# Reading a nanobody interface, trial by trial

The target is a metal-binding protein from Cyanophyceae, or possibly one domain of it, and the binder is a 114-residue nanobody. All structures and binding outcomes here are computed, not measured.

Target sequence: MSKHILFICKSCNAKSEQEHTSDPSDGTKLLNQLQILHQTWPHQADLEIREVGCLWTCSSPCAVAFSAPDKATYLFTQVPATESAKALLKFGEHYLASNDGTIPWKHFPEALQSASIAKIPSV

Starting nanobody: DVQLQESGGGLVQAGGSLRLSCAASGSVDDFISMGWWRQAPGKEREFVARIFYNGNTRLADSVKGRFTISIDSAENTLALQMNRLKPEDTAVYYCFATDDDGYWGQGTQVTVSS

Computed backbone of the complex, before any changes:
């Protein structure tokens, strides 16, 4: 079974870290919502949510990436911390369904169409 | 609003076959995916099989070569053909379907006696 991973930058935050609030960062908010939805998601066995410290795009929160062996990698930045978790899993479903990671634009959820998107070919 | 109802479960001897069906209140052709999970007594739910709208399928390694998943658009059902059943296949089998949301059936019991 090929390992499909949704990477998410937990520490990314649109707010300055200088505020020192007890509120979760934007990345943590998104991660928490993803984990809740993932627990009952029919494809949870095939897509792992993996937090990372940095995707080198922290100035453009939130940042997530979909990757799997022999499939193209997708990096999304400027993903809204709220209301995006369901859209990310819907994209993940299309990513699982795709043989090589190519996903037609019509299958991109609306919430992700306004994000900045990079597609990295498989090697 | 999508309702899923499993049928076809029952008691069967090891080596036997069963065919599970899952009827949907909506058109099976409108889902992104449909599939099956199962839960044996005292164990966590485990994935069994799924089929995507483009015909791509995935089966768990434990059932590969013995189980086949298919959609019958004419009957508006998802089917799981289970051959060469083993006692370890004993579980409640749950149908799922996805569109913007995920939906689950109530489950059907499959019992495989030695």
């Amino acid at each position: 079974m090929s390992k499909h991973i949704l990477f998410i930058c937990k520490s990314c935050n649109a707010k300055s870290e200088q505020e020192h609030t007890s509120d979760p960062s934007d990345g943590t908010k998104l991660l928490n919502q993803l984990q809740i939805l993932h627990q009952t998601w029919p494809h949870q066995a095939d897509l792992e949510i993996r937090e990372v410290g940095c995707l080198w795009t922290c100035s453009s929160p939130c940042a997530v990436a979909f990757s799997a062996p022999d499939k193209a990698t997708y990096l999304f930045t400027q993903v809204p911390a709220t209301e995006s978790a369901k859209a990310l899993l819907k994209f993940g479903e299309h990513y699982l369904a795709s043989n090589d990671g190519t996903i037609p634009w019509k299958h991109f959820p609306e919430a992700l169409q306004s994000a900045s998107i990079a597609k990295i070919p498989s090697v | 609003d999508v309702q899923l109802q499993e049928s076809g479960g029952g008691l069967v001897q090891a080596g036997g076959s069963l065919r599970l069906s899952c009827a949907a209140s909506g058109s099976v052709d409108d889902f992104i995916s449909m599939g099956w999970w199962r839960q044996a007594p005292g164990k966590e739910r485990e994935f069994v099989a799924r089929i995507f709208y483009n015909g791509n399928t995935r089966l768990a390694d434990s059932v590969k070569g013995r189980f086949t998943i298919s959609i019958d658009s004419a009957e508006n059902t998802l089917a799981l053909q289970m051959n060469r059943l083993k006692p370890e296949d004993t579980a409640v089998y749950y149908c799922f379907a996805t569109d913007d949301d995920g939906y689950w059936g109530q489950g059907t019991q499959v019992t495989v006696s030695s």

Numbering is sequential along each chain, not by an antibody scheme. At the start, the nanobody's CDR1 and CDR3 loops meet a target helix carrying K90 and E93. CDR2 reaches target H43, D46, H94 and A97, while framework residues W37 and W104 rest against target P42. Every replacement is made in the nanobody and compared with the parent sequence, the best design up to that point.

1. D100Y replaces a CDR3 aspartate that forms a salt bridge with target K90. Is its predicted effect on affinity enhancing, neutral or detrimental? Prediction: Strongly detrimental. The variant has no reliable pose, and the parent stays. Tyrosine is bulky and uncharged, so losing the charge pairing is a plausible cause.

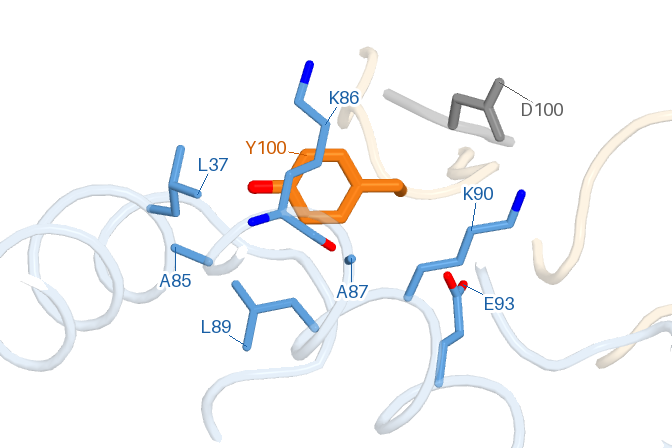
D100Y on the parent's pose near target K86, K90 and E93, with the old side chain gray, the new one orange and target residues blue. Each close-up shows one of several predicted models, with close polar atoms joined by dashes; only those that persist from model to model count as bonds in the text.

2. V28I and I32L alter CDR1, and N54G alters CDR2. V28 has no steady contact, I32 lies against target K90, E93 and H94, and N54 hydrogen-bonds to the backbone of target A97. Do these raise, lower or preserve predicted binding? Prediction: They lower it sharply and are dropped. No dependable complex emerges. Leucine's different branching or the missing amide at 54 could be responsible.

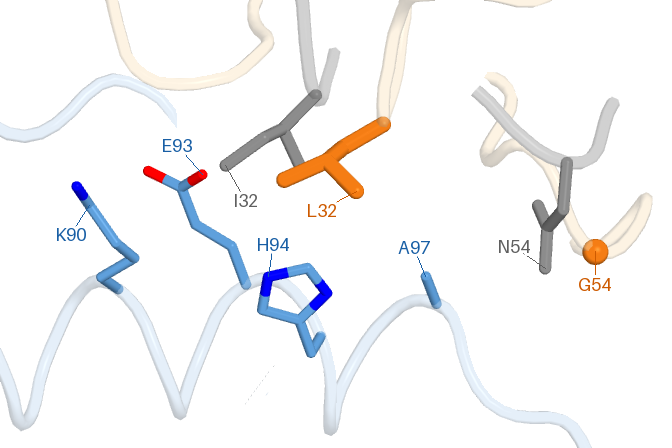
I32L and N54G beside target K90, E93, H94 and A97.

3. F52I and Y53T replace two CDR2 rings. F52 touches target H43, E93, L96 and A97, while Y53 contacts and hydrogen-bonds to target H94 and H107. Is the variant expected to hold on as well as before? Prediction: No, far less well, so the parent remains. Its placement is uncertain. Two smaller side chains may leave too much surface uncovered, though their effects cannot be separated.

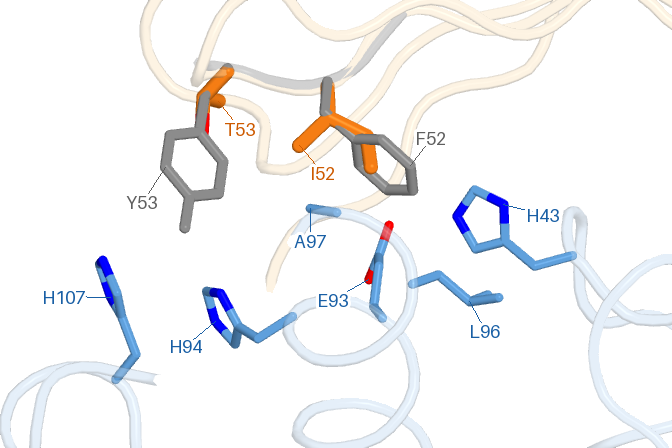
F52I and Y53T on the parent's pose near target H43, H94, L96 and A97.

4. R50Y and N56D in CDR2 accompany D100L. R50 touches target H43 and pairs with D46, N56 hydrogen-bonds to target N99 and the A97 backbone, and D100 pairs with target K90. Keep or toss? Prediction: Toss; binding worsens greatly. The model finds no convincing pose, perhaps because the residues behind two salt bridges go at once.

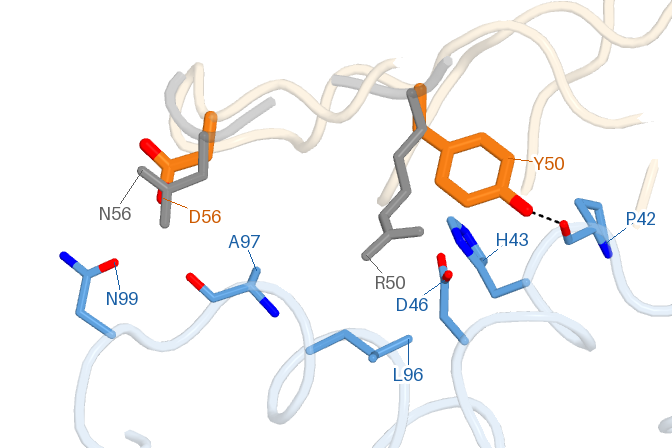
R50Y and N56D near target H43, D46, A97 and N99.

5. F52Y and Y53G come with G102Y in CDR3. F52 lies against target H43, E93, L96 and A97, Y53 engages target H94 and H107, and G102 has no steady partner. With only these differences, would predicted binding remain the same? Prediction: No, it would increase, and this variant becomes the parent sequence. The pose shifts. Y52 touches target M1, H43, D46, L96 and A97 and hydrogen-bonds to D46, while G53 only grazes A97. Y102 rests on target P42 and E93 and hydrogen-bonds to W41 and E93. Nanobody R50 and N54 gain bonds to the target backbone, while W37 loses one. Tyrosines plausibly suit these partly polar patches by offering both a ring and a hydroxyl, but the credit belongs to the set.

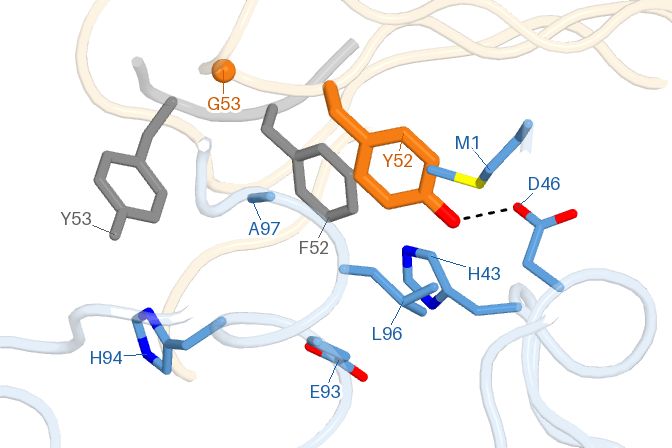
F52Y and Y53G among target H43, D46, H94, L96 and A97.

6. I32T changes the CDR1 isoleucine that now touches target E93 and H94. Is it a good or bad idea for binding? Prediction: Bad idea; binding drops steeply, and I32 stays. No trustworthy pose results. Threonine is shorter and more polar, so it probably covers this helix face poorly.

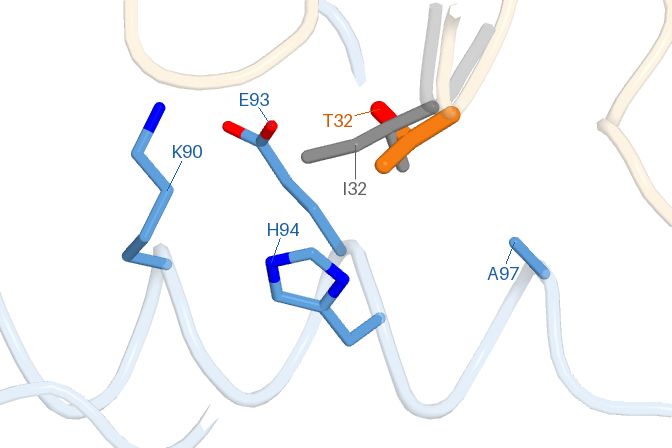
I32T beside target K90, E93, H94 and A97.

7. G55S adds a side chain at a CDR2 position with no steady target contact. Would you class its predicted effect as enhancing, neutral or detrimental? Prediction: Highly detrimental, so G55 is retained. The complex cannot be placed with confidence. No contact of G55 explains this, but glycine allows backbone angles that the loop may need.

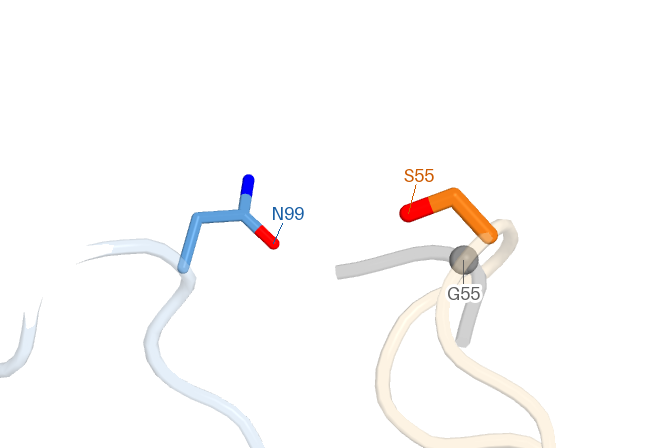
G55S near target N99.

8. T57I in CDR2 is combined with D99E in CDR3. T57 has no steady partner, and D99 hydrogen-bonds to target K90 through its backbone. Does the pair raise, lower or preserve predicted binding? Prediction: It raises binding, and both are carried forward. I57 still makes no steady contact, and E99 keeps the backbone bond. Nanobody N54 gains contact with target N99 and T98 with target H43, while R58 leaves target M1. The benefit may be indirect, and neither replacement is tested alone.

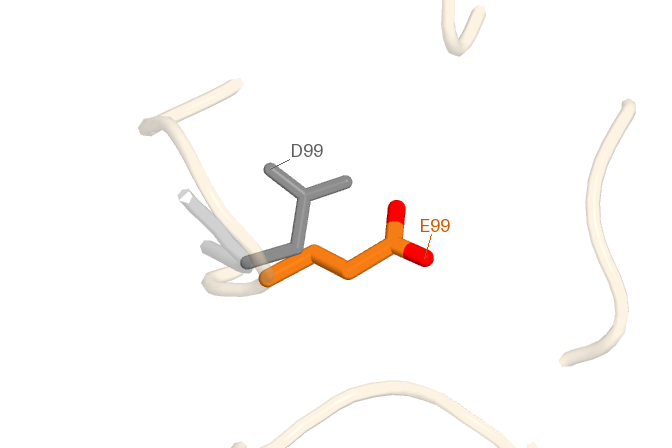
D99E, with no target residue close enough to draw.

9. R50K exchanges one positive CDR2 side chain for another. R50 hydrogen-bonds to the backbone of target P42, touches H43 and pairs with D46. Should the variant hold on as well as before? Prediction: No, much less well, and R50 stays. K50 keeps the salt bridge and hydrogen-bonds to H43, but loses the P42 bond. The pose shifts, Y52 parts from target D46, and new hydrogen bonds elsewhere do not compensate. Charge alone seems insufficient: arginine's broad, flat tip may organize this site.

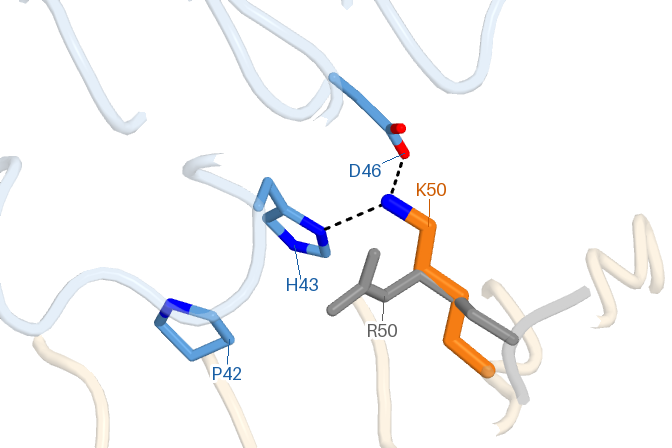
R50K beside target P42, H43 and D46.

10. N54T, D100E and Y102R span CDR2 and CDR3. N54 hydrogen-bonds to the target backbone from L96 to S98, D100's backbone bonds to target K90, and Y102 engages target W41, P42 and E93. Are they worth keeping? Prediction: No; binding worsens markedly, and the set is discarded. No clear pose is found. Disturbing two hydrogen-bond networks together is a likely reason.

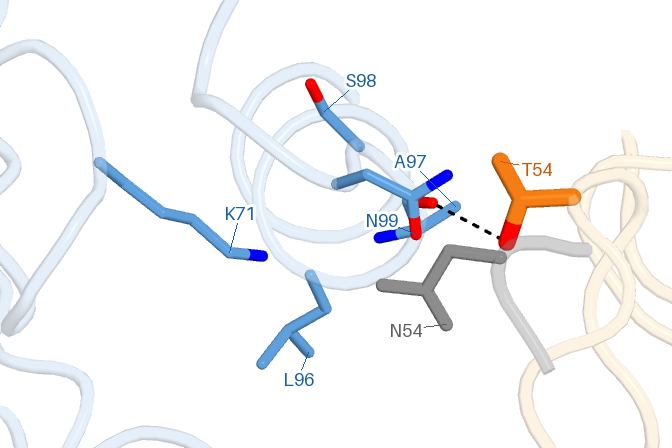
N54T beside target L96, A97, S98 and N99.

11. R50F, Y52V and Y102V put hydrophobic side chains at three sites. R50 and Y52 both meet target H43 and D46, and Y102 bonds to target W41 and E93. Would predicted binding be unchanged? Prediction: No, it would fall a long way, so the parent stands. The docking is unreliable. None of the new side chains can donate a hydrogen bond, which probably matters on this polar surface.

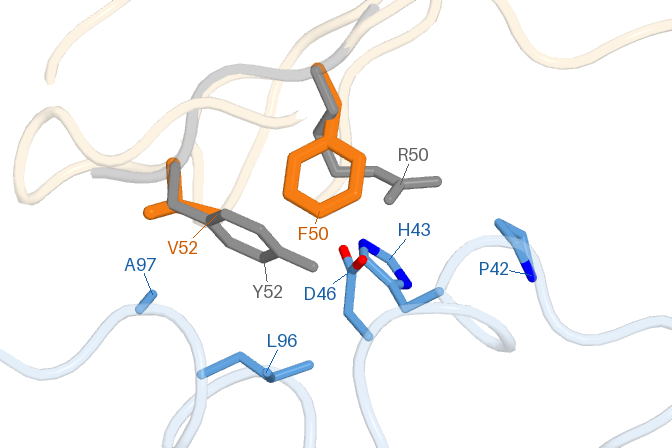
R50F and Y52V on the parent's pose near target P42, H43, D46 and L96.

12. Y52D replaces the ring that covers target H43, L96 and A97 and hydrogen-bonds to D46. Good idea or bad? Prediction: Bad idea; affinity falls heavily, and Y52 remains. There is no credible pose. Aspartate likely gives up the packing while bringing a negative charge toward target D46.

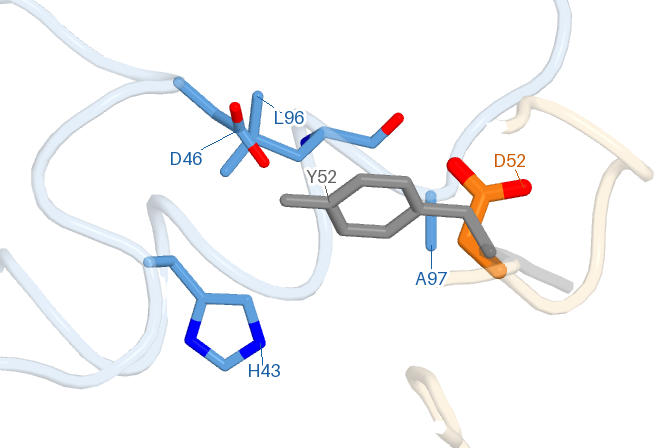
Y52D on the parent's pose near target H43, D46, L96 and A97.

13. D100E and Y102F both alter CDR3. D100's backbone bonds to target K90, while Y102 rests on target P42 and E93 and bonds to W41 and E93. Is the predicted effect enhancing, neutral or detrimental? Prediction: Severely detrimental, and neither is adopted. The pose is unresolved. The missing hydroxyl is a suspect, but D100E accompanies it here, as it accompanied Y102R in trial 10.

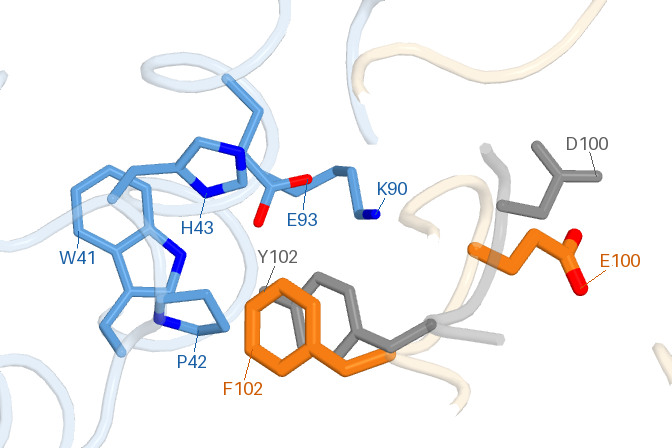
D100E and Y102F near target W41, P42, K90 and E93.

14. G55S is now applied to the parent carrying I57 and E99, where G55 still has no steady contact. Does it raise, lower or preserve predicted binding? Prediction: It lowers binding greatly and is set aside. This time a pose forms, with no steady partner for S55. Despite gains elsewhere, N54 loses contacts with target L96 and A97, and Y52 loses packing against target D46. That supports the inference that glycine helps position its neighbors.

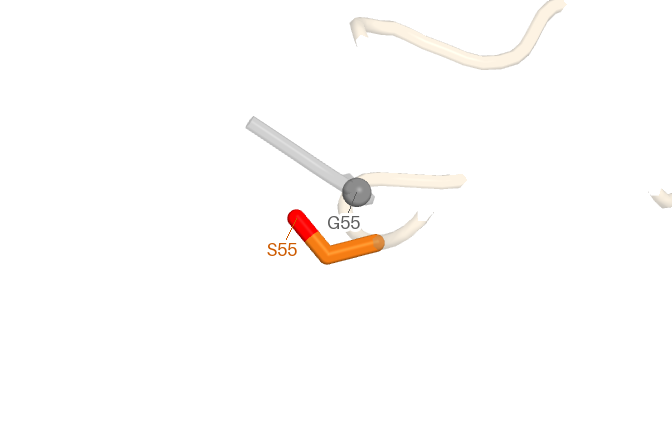
G55S, with the earlier binder laid onto the new pose and no target residue close enough to draw.

15. I32V, R50H and Y52E affect CDR1 and CDR2. I32 touches target E93 and H94, while R50 and Y52 share target H43 and D46. Is the expected hold as good as before? Prediction: No, it is far weaker, and the parent is kept. No firm pose appears. Removing a positive charge and adding a negative one near target D46 could explain it, though I32V may contribute.

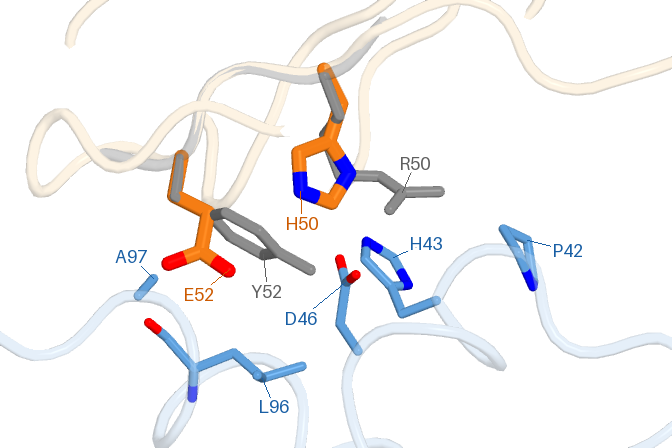
R50H and Y52E on the parent's pose near target P42, H43, D46 and L96.

16. M34I changes a CDR1 residue with no steady target contact. Keep or toss? Prediction: Keep; binding improves, and the variant becomes the parent sequence. I34 has no steady contact either, and D100 loses its backbone bond to target K90. The contacts do not explain the gain, which might come from packing within the nanobody.

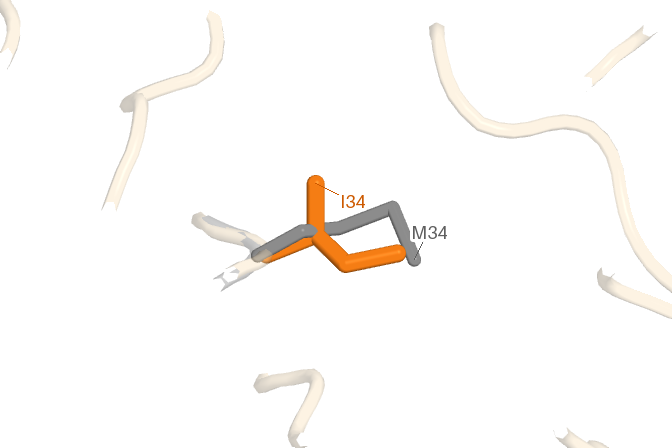
M34I, with no target residue close enough to draw.

The best design overall carries M34I, F52Y, Y53G, T57I, D99E and G102Y. It is predicted to bind far better than the start, with a confidently modelled interface.

Final nanobody: DVQLQESGGGLVQAGGSLRLSCAASGSVDDFISIGWWRQAPGKEREFVARIYGNGNIRLADSVKGRFTISIDSAENTLALQMNRLKPEDTAVYYCFATEDDYYWGQGTQVTVSS

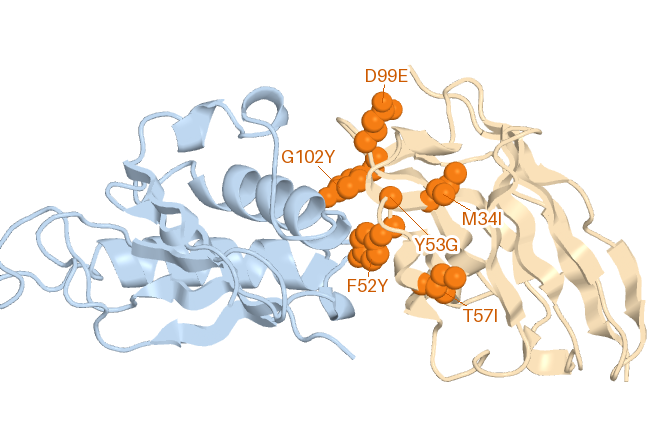
The final complex, with the target pale blue, the nanobody pale orange and the changed side chains as orange spheres.

For this target, the predictions favor a nanobody that combines packing with hydrogen bonds. Around target P42, H43 and D46, they favor arginine at nanobody position 50 and tyrosine at 52, supported by W37, R58, F96 and T98. The helix face at target E93 and H94 suits a hydrophobic isoleucine at 32. Tyrosine at 102 links target W41, P42 and E93, although its contribution is never isolated. The end of the helix, target L96 to S98, offers backbone partners for asparagine at 54, with glycine at 55 apparently shaping the loop.

The predictions argue against lysine at 50, an acid at 52, threonine at 32 and serine at 55. They also advise caution at D100, since every variant replacing it fares much worse. Positions without direct contact deserve attention too, as isoleucine at 34 improves predicted binding from outside the interface.